# Designing a minibinder for a Geminicoccaceae response regulator

The target is a response regulator from Geminicoccaceae, possibly just one domain of the protein.

Target sequence: MTVVKQASVSPASGSRPTLLLVDDDAPLRRNLTLQLEREGYGVVQAASLREAYETTAETIPDAAVIDLNLEDGHGMELIDALLDMKQDMRIVVLTGYDSIASSILATKAGAVGYLAKPPRLEEMLAILRGDTPADQPPEELPMSADRIRWEYIQRVFEQCERNVSETARRLNMHRRTLQRILSKRAPR

Starting binder sequence: SNVPPREQRIVIKQLRRLIKMIKSREDYERTREAILRIARLGLLPPEMIERLLREAERAYEEWLRQ

A model of the two together, with the target as the first chain:
């Protein structure tokens, strides 16, 4: 009976944890919702900062996945609002390459982590579940700009189903340049 | 003094964030509906609901003067 029950946030135990998902990309939002629901989350969607405030007026989420670039505002405002509601909320911030600096600054408060869009489910879950140091990369400290760029390229590559030509088009770079980058190990 | 419970203060803060975002008639109408939904759910006392509705109206009127 003294075993810590329900004190740890686990999507597989007890009542379903509520997750706020905020992104204006409807296909991505639908895809992530399906994935997160299969993992035991009760997902509440919002396409904008306004919708997120409307939703969180009714329900305090247990966790959130948030795009920083929202049409009607900046996701940093939402992060501040969510942490005011629940100081230890697990928040995944989804970034494009051009917002990585903002994402680094956002990690100063609480249990906030960031991932480049498009995110991989396993990496989102690691942040959302507060996985142990074995699951945390040693680079919980700020990543280098080279590492951030490398990780973004890798994610686009995976989303293009590892199609080099399509990836190069999406990244607006020459195919030869991309092939060279993909042949290297992750930078530090 | 009558300090609302923490849960009510959170709801009030979120509604006031919506009020600050009023920049059109549509924003105002959506904000009013959000406040009225909170009332239907019983999450705030009626006096606070009336206060928030007045705050939304004032914010909309102030926006119109710009």
């Amino acid at each position: 009976m003294t075993v810590v029950k329900q004190a740890s946030v686990s999507p597989a135990s007890g009542s379903r944890p509520t997750l706020l998902l905020v992104d204006d990309d409807a296909p991505l939002r639908r895809n992530l919702t399906l994935q997160l629901e299969r993992e035991g989350y009760g997902v509440v969607q919002a396409a904008s900062l306004r919708e997120a405030y409307e939703t969180t007026a009714e329900t305090i989420p247990d966790a959130a996945v948030i795009d920083l670039n929202l049409e009607d505002g900046h996701g940093m405002e939402l992060i501040d609002a969510l942490l005011d509601m629940k100081q230890d909320m697990r928040i995944v911030v989804l970034t494009g390459y051009d917002s990585i600096a903002s994402s680094i600054l956002a990690t100063k408060a609480g249990a906030v982590g960031y991932l480049a869009k498009p995110p991989r489910l396993e990496e989102m879950l690691a942040i959302l579940r507060g996985d142990t140091p074995a699951d945390q990369p040693p680079e919980e400290l700020p990543m280098s700009a080279d590492r951030i760029r490398w990780e973004y390229i890798q994610r686009v590559f995976e989303q293009c189903e590892r199609n080099v030509s399509e990836t190069a088009r999406r990244l607006n770079m020459h195919r030869r340049t991309l092939q060279r980058i993909l042949s290297k190990r992750a930078p530090r | 003094s009558n300090v609302p419970p923490r849960e009510q203060r959170i709801v009030i803060k979120q509604l006031r964030r919506l009020i600050k975002m009023i920049k059109s008639r549509e924003d105002y109408e959506r904000t009013r509906e959000a406040i009225l939904r909170i009332a239907r759910l019983g999450l705030l006392p009626p006096e606070m609901i009336e206060r928030l509705l007045r705050e939304a109206e004032r914010a909309y009127e102030e926006w119109l003067r710009q």

All structures and binding effects described here are model predictions, and experiments might show something different.

## Around the target's Ala57 and Arg50

What happens when the starting design, the first template, takes I10M/Q14R/I38G? The variant is predicted to bind far more weakly, and no reliable complex emerges. In the template, the binder's first helix sets Ile10 against the target's Met85, while its Gln14 hydrogen-bonds to target Thr56 and rests on Ala57. Ile38, in the binder's second helix, lies against target Ala57 and Glu58. Arginine is longer than glutamine and charged, and glycine both removes a side chain and tends to loosen a helix. Any of the substitutions could be responsible.

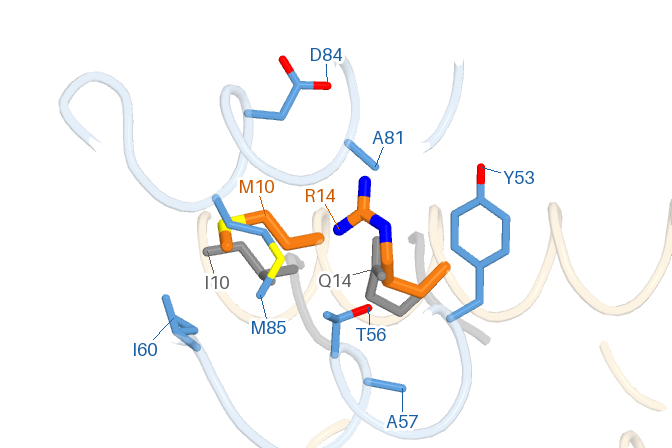
Q14R and I10M near target Thr56, Ala57 and Met85, with old side chains in gray, new ones in orange and target residues in blue. Here and below, any dashes link polar atoms that lie close in one sampled model; only those that persist from model to model count as bonds in the text.

How does P4S/D27E/R30E fare? It ranks far lower, without a dependable binding position. The binder's loop residue Pro4 has no lasting contact, but in its second helix Asp27 forms a salt bridge with target Arg50, and Arg30 forms one with target Glu54. Glu27 keeps the charge on a longer side chain, whereas Glu30 would put a negative charge beside another. That reversal is a plausible cause, although it is not tested alone.

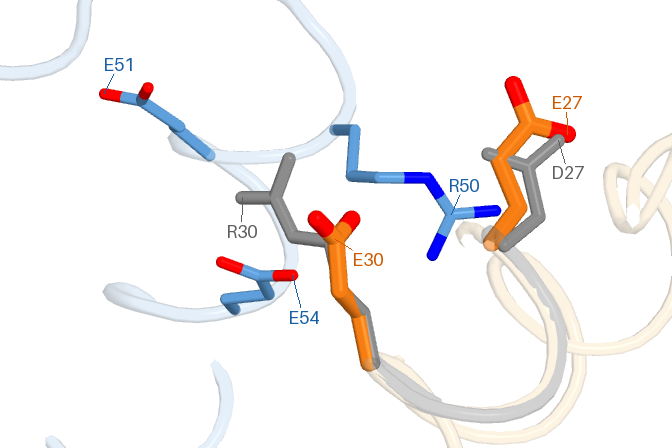
D27E and R30E near target Arg50, Glu51 and Glu54, with the variant laid onto the template's pose.

What does L15Y do by itself? Predicted binding is greatly reduced, and the binder cannot be placed with confidence. Leu15, in the binder's first helix, sits against target Ala57. An alanine offers only a methyl group close to the backbone, so this spot may suit leucine yet leave no room for a rigid ring tipped with a hydroxyl.

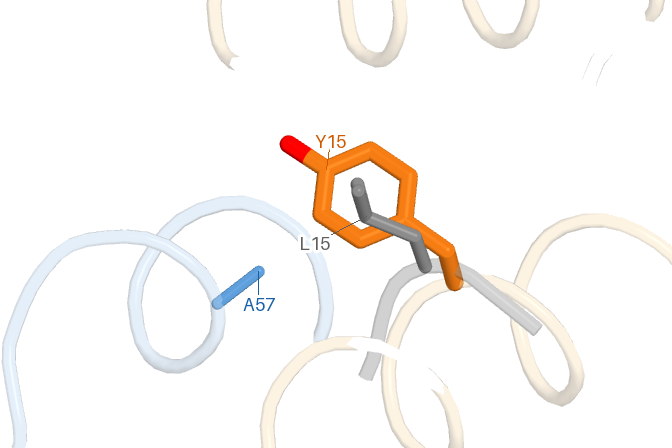
L15Y beside target Ala57.

And what about I38V, on the other helix? This variant is predicted to bind more tightly and becomes the template. The binder's Ile38 touches target Ala57 and Glu58, while Val38, one carbon smaller, touches only Ala57. Keeping the nonpolar contact while withdrawing from a charged residue may give a more comfortable fit, though the contacts alone do not establish why it helps.

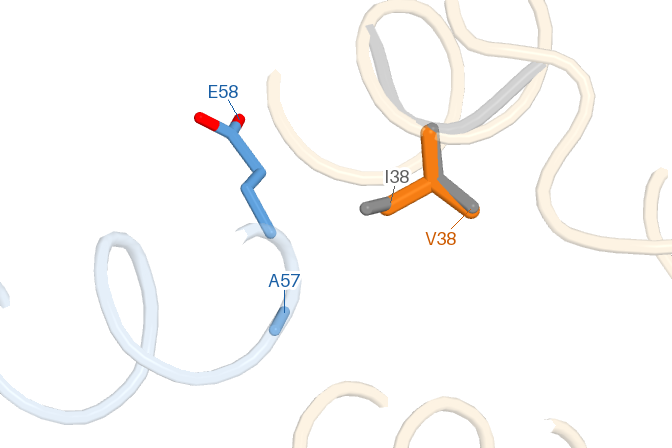
I38V near target Ala57 and Glu58, with the old binder laid onto the new pose.

## Along the target helix, from Leu49 to Glu58

What is the effect of L18Y? The variant is predicted to bind much more weakly, with no trustworthy model of the complex. Leu18, in the binder's first helix, nestles among target Arg50, Tyr53 and Glu54, where the carbon portions of polar side chains can supply a nonpolar surface. Tyrosine probably crowds this enclosed site.

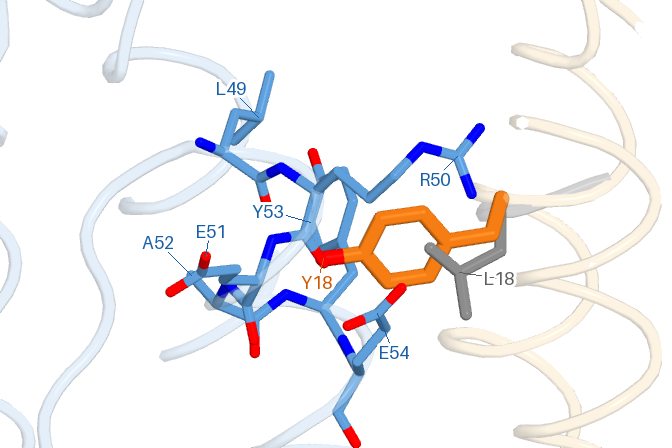
L18Y among target Arg50, Tyr53 and Glu54, with the variant laid onto the template's pose.

How does the interface respond to L41M? Predicted binding is essentially unchanged, so the template keeps leucine. In the binder's second helix, Met41 lies against target Glu58 just as Leu41 does. Both are uncharged and similar in size, which may explain why they are interchangeable here.

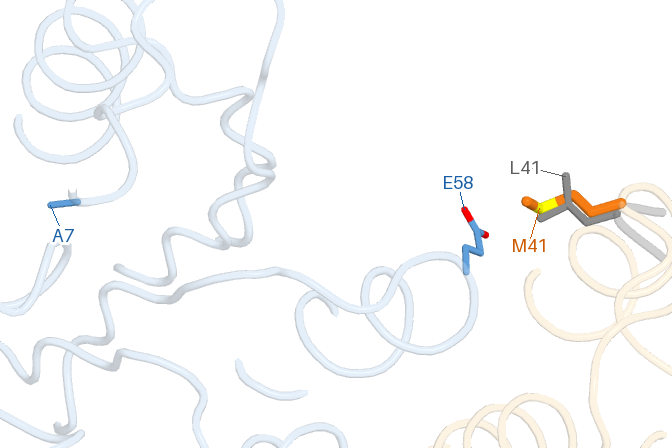
L41M beside target Glu58.

Where does V11F/M21D/I22W rank? It ranks much lower and yields no convincing complex. The binder's Val11 only grazes target Ala57, and its loop residue Ile22 only grazes Arg50. Met21, in the binder's first helix, is far more engaged, touching target Leu49, Arg50, Tyr53 and Asp72 and making a backbone hydrogen bond to Arg50. Aspartate would give up much of that packing and bring a negative charge near Asp72. The new aromatic rings could also clash, so the blame cannot be assigned.

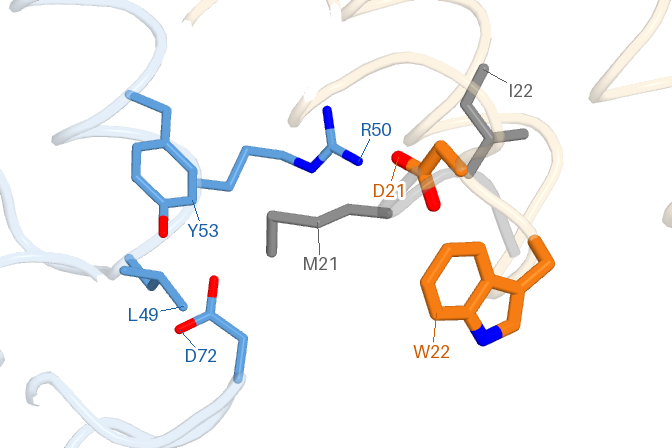
M21D and I22W near target Leu49, Arg50, Tyr53 and Asp72, with the variant laid onto the template's pose.

What follows from T31N, an exchange between small polar residues? Predicted binding is sharply reduced. Thr31, in the binder's second helix, hydrogen-bonds to target Arg50, whereas Asn31 makes no consistent contact with the target. Asparagine can accept hydrogen bonds too, but its oxygen sits farther from the backbone. The site appears to need the particular geometry that threonine supplies.

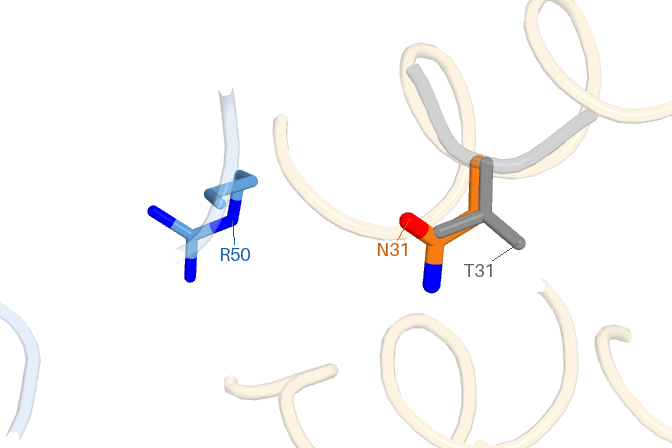
T31N beside target Arg50.

What comes of Q14Y/M21L/E29P? The variant is predicted to bind far more weakly, and its placement on the target is uncertain. In this template, the binder's Gln14 hydrogen-bonds to target Thr56 and lies against Thr56, Ala57 and Met85, an arrangement tyrosine may be unable to copy. Leu21 lacks the reach of methionine toward the target's Leu49 and Asp72. The binder's Glu29 has no regular contact, but proline there could distort the second helix. Each is a credible cause, and the variant does not separate them.

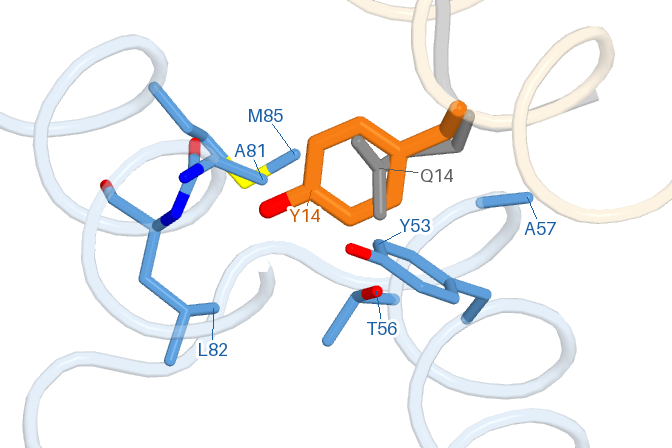
Q14Y near target Tyr53, Thr56, Ala57 and Met85.

## The target's Glu54 and Glu58

How does R6G/I12T/L41K compare with the template? It is predicted to bind much more tightly and is carried forward as the new template. In the binder's first helix, Arg6 only brushes target Asp84 and Met85, and Gly6 has no persistent contact. Neither Ile12 nor Thr12 steadily engages the target. The clearest difference is at binder position 41, where leucine merely rests on target Glu58 and lysine forms a salt bridge with it. The binder's Gln14 also loses touch with target Met85. The new charge pair is a likely contributor, but this variant alone cannot prove it.

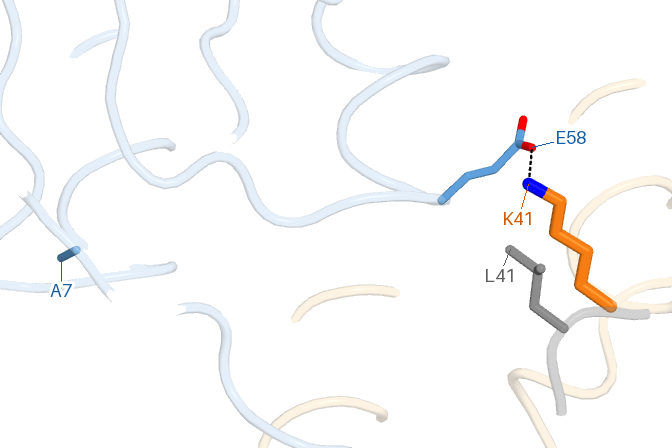
L41K beside target Glu58.

What does R30I do to this template? Predicted binding is strongly reduced. The binder's Arg30 lies against target Arg50, despite their like charges, and forms a salt bridge with Glu54. Ile30 can only rest against Glu54. Elsewhere, the hydrogen bonds from binder Thr31 and the Met21 backbone to target Arg50 disappear. The binder's Arg37 gains a salt bridge to Glu54 and its Gln14 regains Met85, evidently without making up the loss. Arg30 may therefore help organize the contacts around Arg50 as well as pairing with an acid.

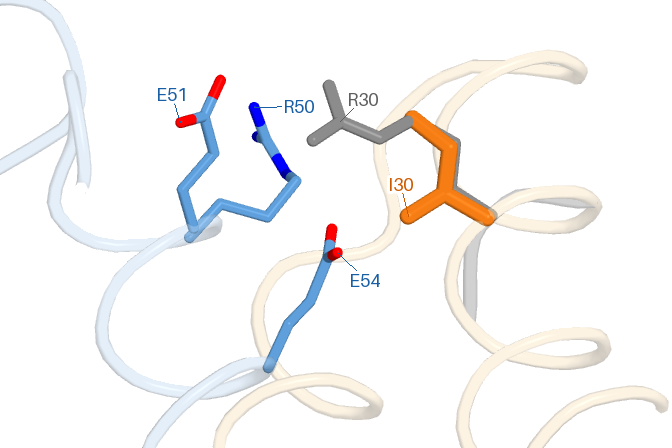
R30I near target Arg50, Glu51 and Glu54.

What if the only substitution is K41M? The variant ranks far lower. The binder's Met41 still touches target Glu58, but the salt bridge is gone, and renewed contact between binder Gln14 and target Met85 does not compensate. This isolates position 41. Methionine and leucine rank alike in the earlier comparison, while lysine far outranks methionine here, suggesting that the positive charge is what matters. Whether Gly6 and Thr12 add anything remains unknown.

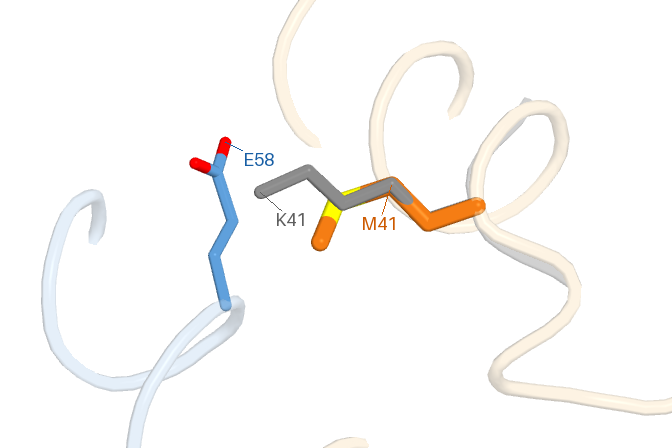
K41M beside target Glu58.

## From the target's Arg50 to Ile60 and Met85

What is the result of E7R/V11T/E61R? Predicted binding is about the same, and the template stays as it is. In the binder's first helix, Arg7 keeps the contact that Glu7 makes with target Ile60 and adds a hydrogen bond to the Glu58 backbone. Binder Thr11 hydrogen-bonds to the backbone of target Ala57, which Val11 scarcely reaches, and Gln14 again meets target Met85. Position 61, in the binder's third helix, stays clear of the target with either residue. The added hydrogen bonds bring no net gain, perhaps because they replace equally good bonds to water.

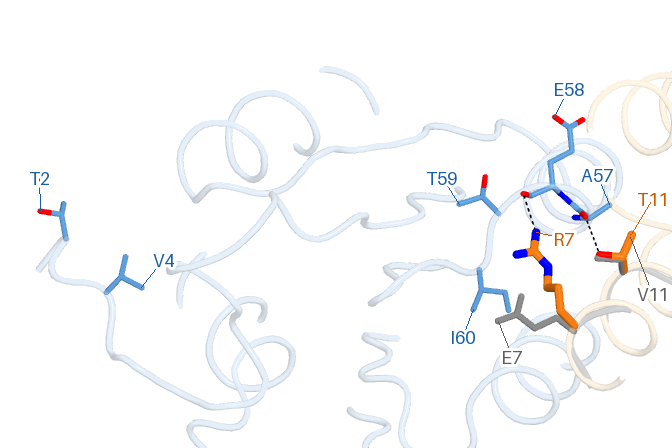
E7R and V11T near target Ala57, Glu58 and Ile60.

How does L18H/D27E/K41W turn out? It is predicted to bind far more weakly, and no well-defined complex is found. The binder's His18 would put a polar ring where leucine fits among target Arg50, Tyr53 and Glu54. Its Glu27 lengthens the acid paired with Arg50, and its Trp41 cannot form the salt bridge to Glu58. Other variants show that positions 18 and 41 are sensitive. D27E appears only alongside other substitutions, so its own effect is unresolved.

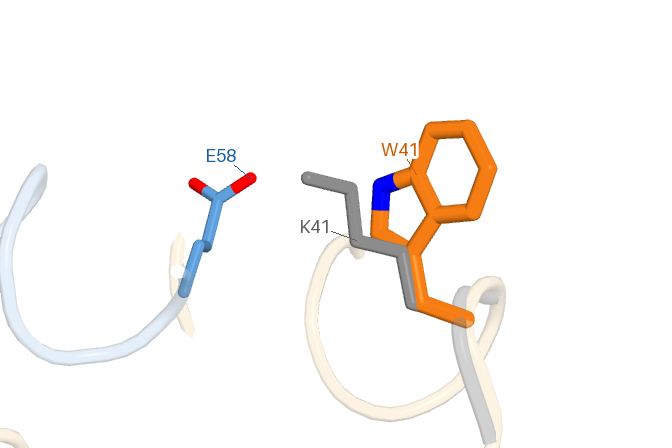
K41W beside target Glu58, with the variant laid onto the template's pose.

What happens with the chemically conservative E7Q/I10M/R37K? Predicted binding is greatly reduced. The binder's Gln7 loses the contact that Glu7 has with target Ile60. Its Met10 also leaves Ile60, touching target Asp84 and Met85 where Ile10 spans Ile60 and Met85. In the binder's second helix, Lys37 stays against target Glu58 but lacks the salt bridge that Arg37 forms. Either the retreat from Ile60 or the lost charge pair could account for the drop, and they may act together.

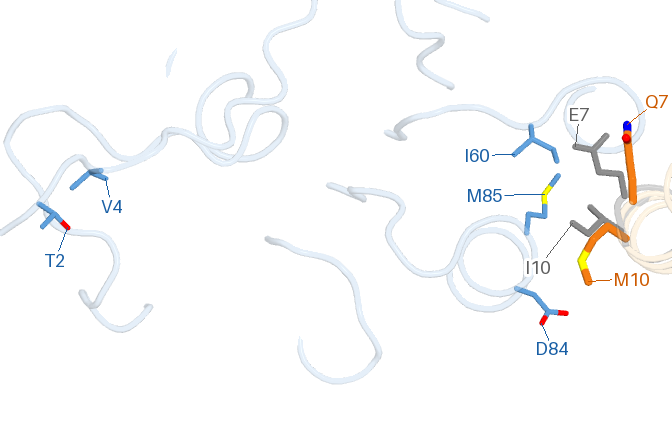
I10M and E7Q near target Ile60, Asp84 and Met85.

## What this target wants from a binder

The best design overall carries R6G/I12T/I38V/L41K. It ranks far above the starting design and has a confidently predicted interface.

Final binder sequence: SNVPPGEQRIVTKQLRRLIKMIKSREDYERTREAILRVARKGLLPPEMIERLLREAERAYEEWLRQ

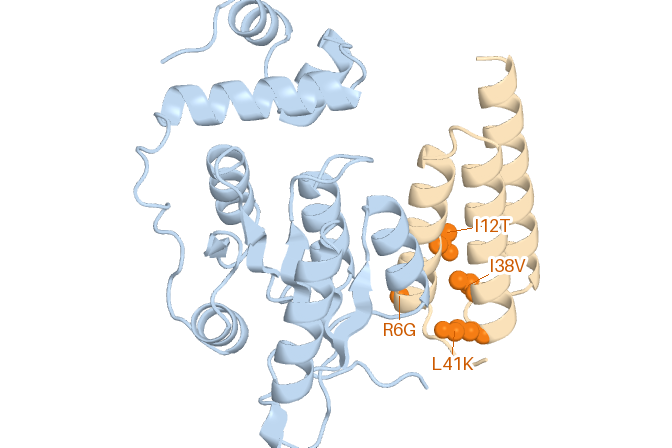
The whole final complex, with the target in pale blue, the binder in pale orange and the side chains that differ from the start as orange spheres.

The predictions favor modestly sized nonpolar side chains against the target helix bearing Arg50, Tyr53 and Ala57. Leucine suits binder positions 15 and 18, and valine is preferred to isoleucine at 38. The best design also keeps Met21 against target Leu49 and Tyr53, Gln14 bonded to Thr56, and Ile10 against Ile60 and Met85, although these are only ever changed in combinations.

Around that packing, the predictions favor well-placed polar partners. The strongest evidence is for binder Lys41 opposite target Glu58, Arg30 opposite Glu54, and Thr31 bonded to Arg50. Further salt bridges, not tested in isolation, join binder Asp27 to target Arg50, Arg37 to Glu58, and Arg9 and Lys13 to Asp84.

The predictions argue against tyrosine at binder positions 15 and 18, nonpolar replacements at 30 and 41, and asparagine at 31. Extra hydrogen bonds at the edge of the interface need not help, and even a chemically similar side chain can weaken predicted binding if it no longer reaches its partner.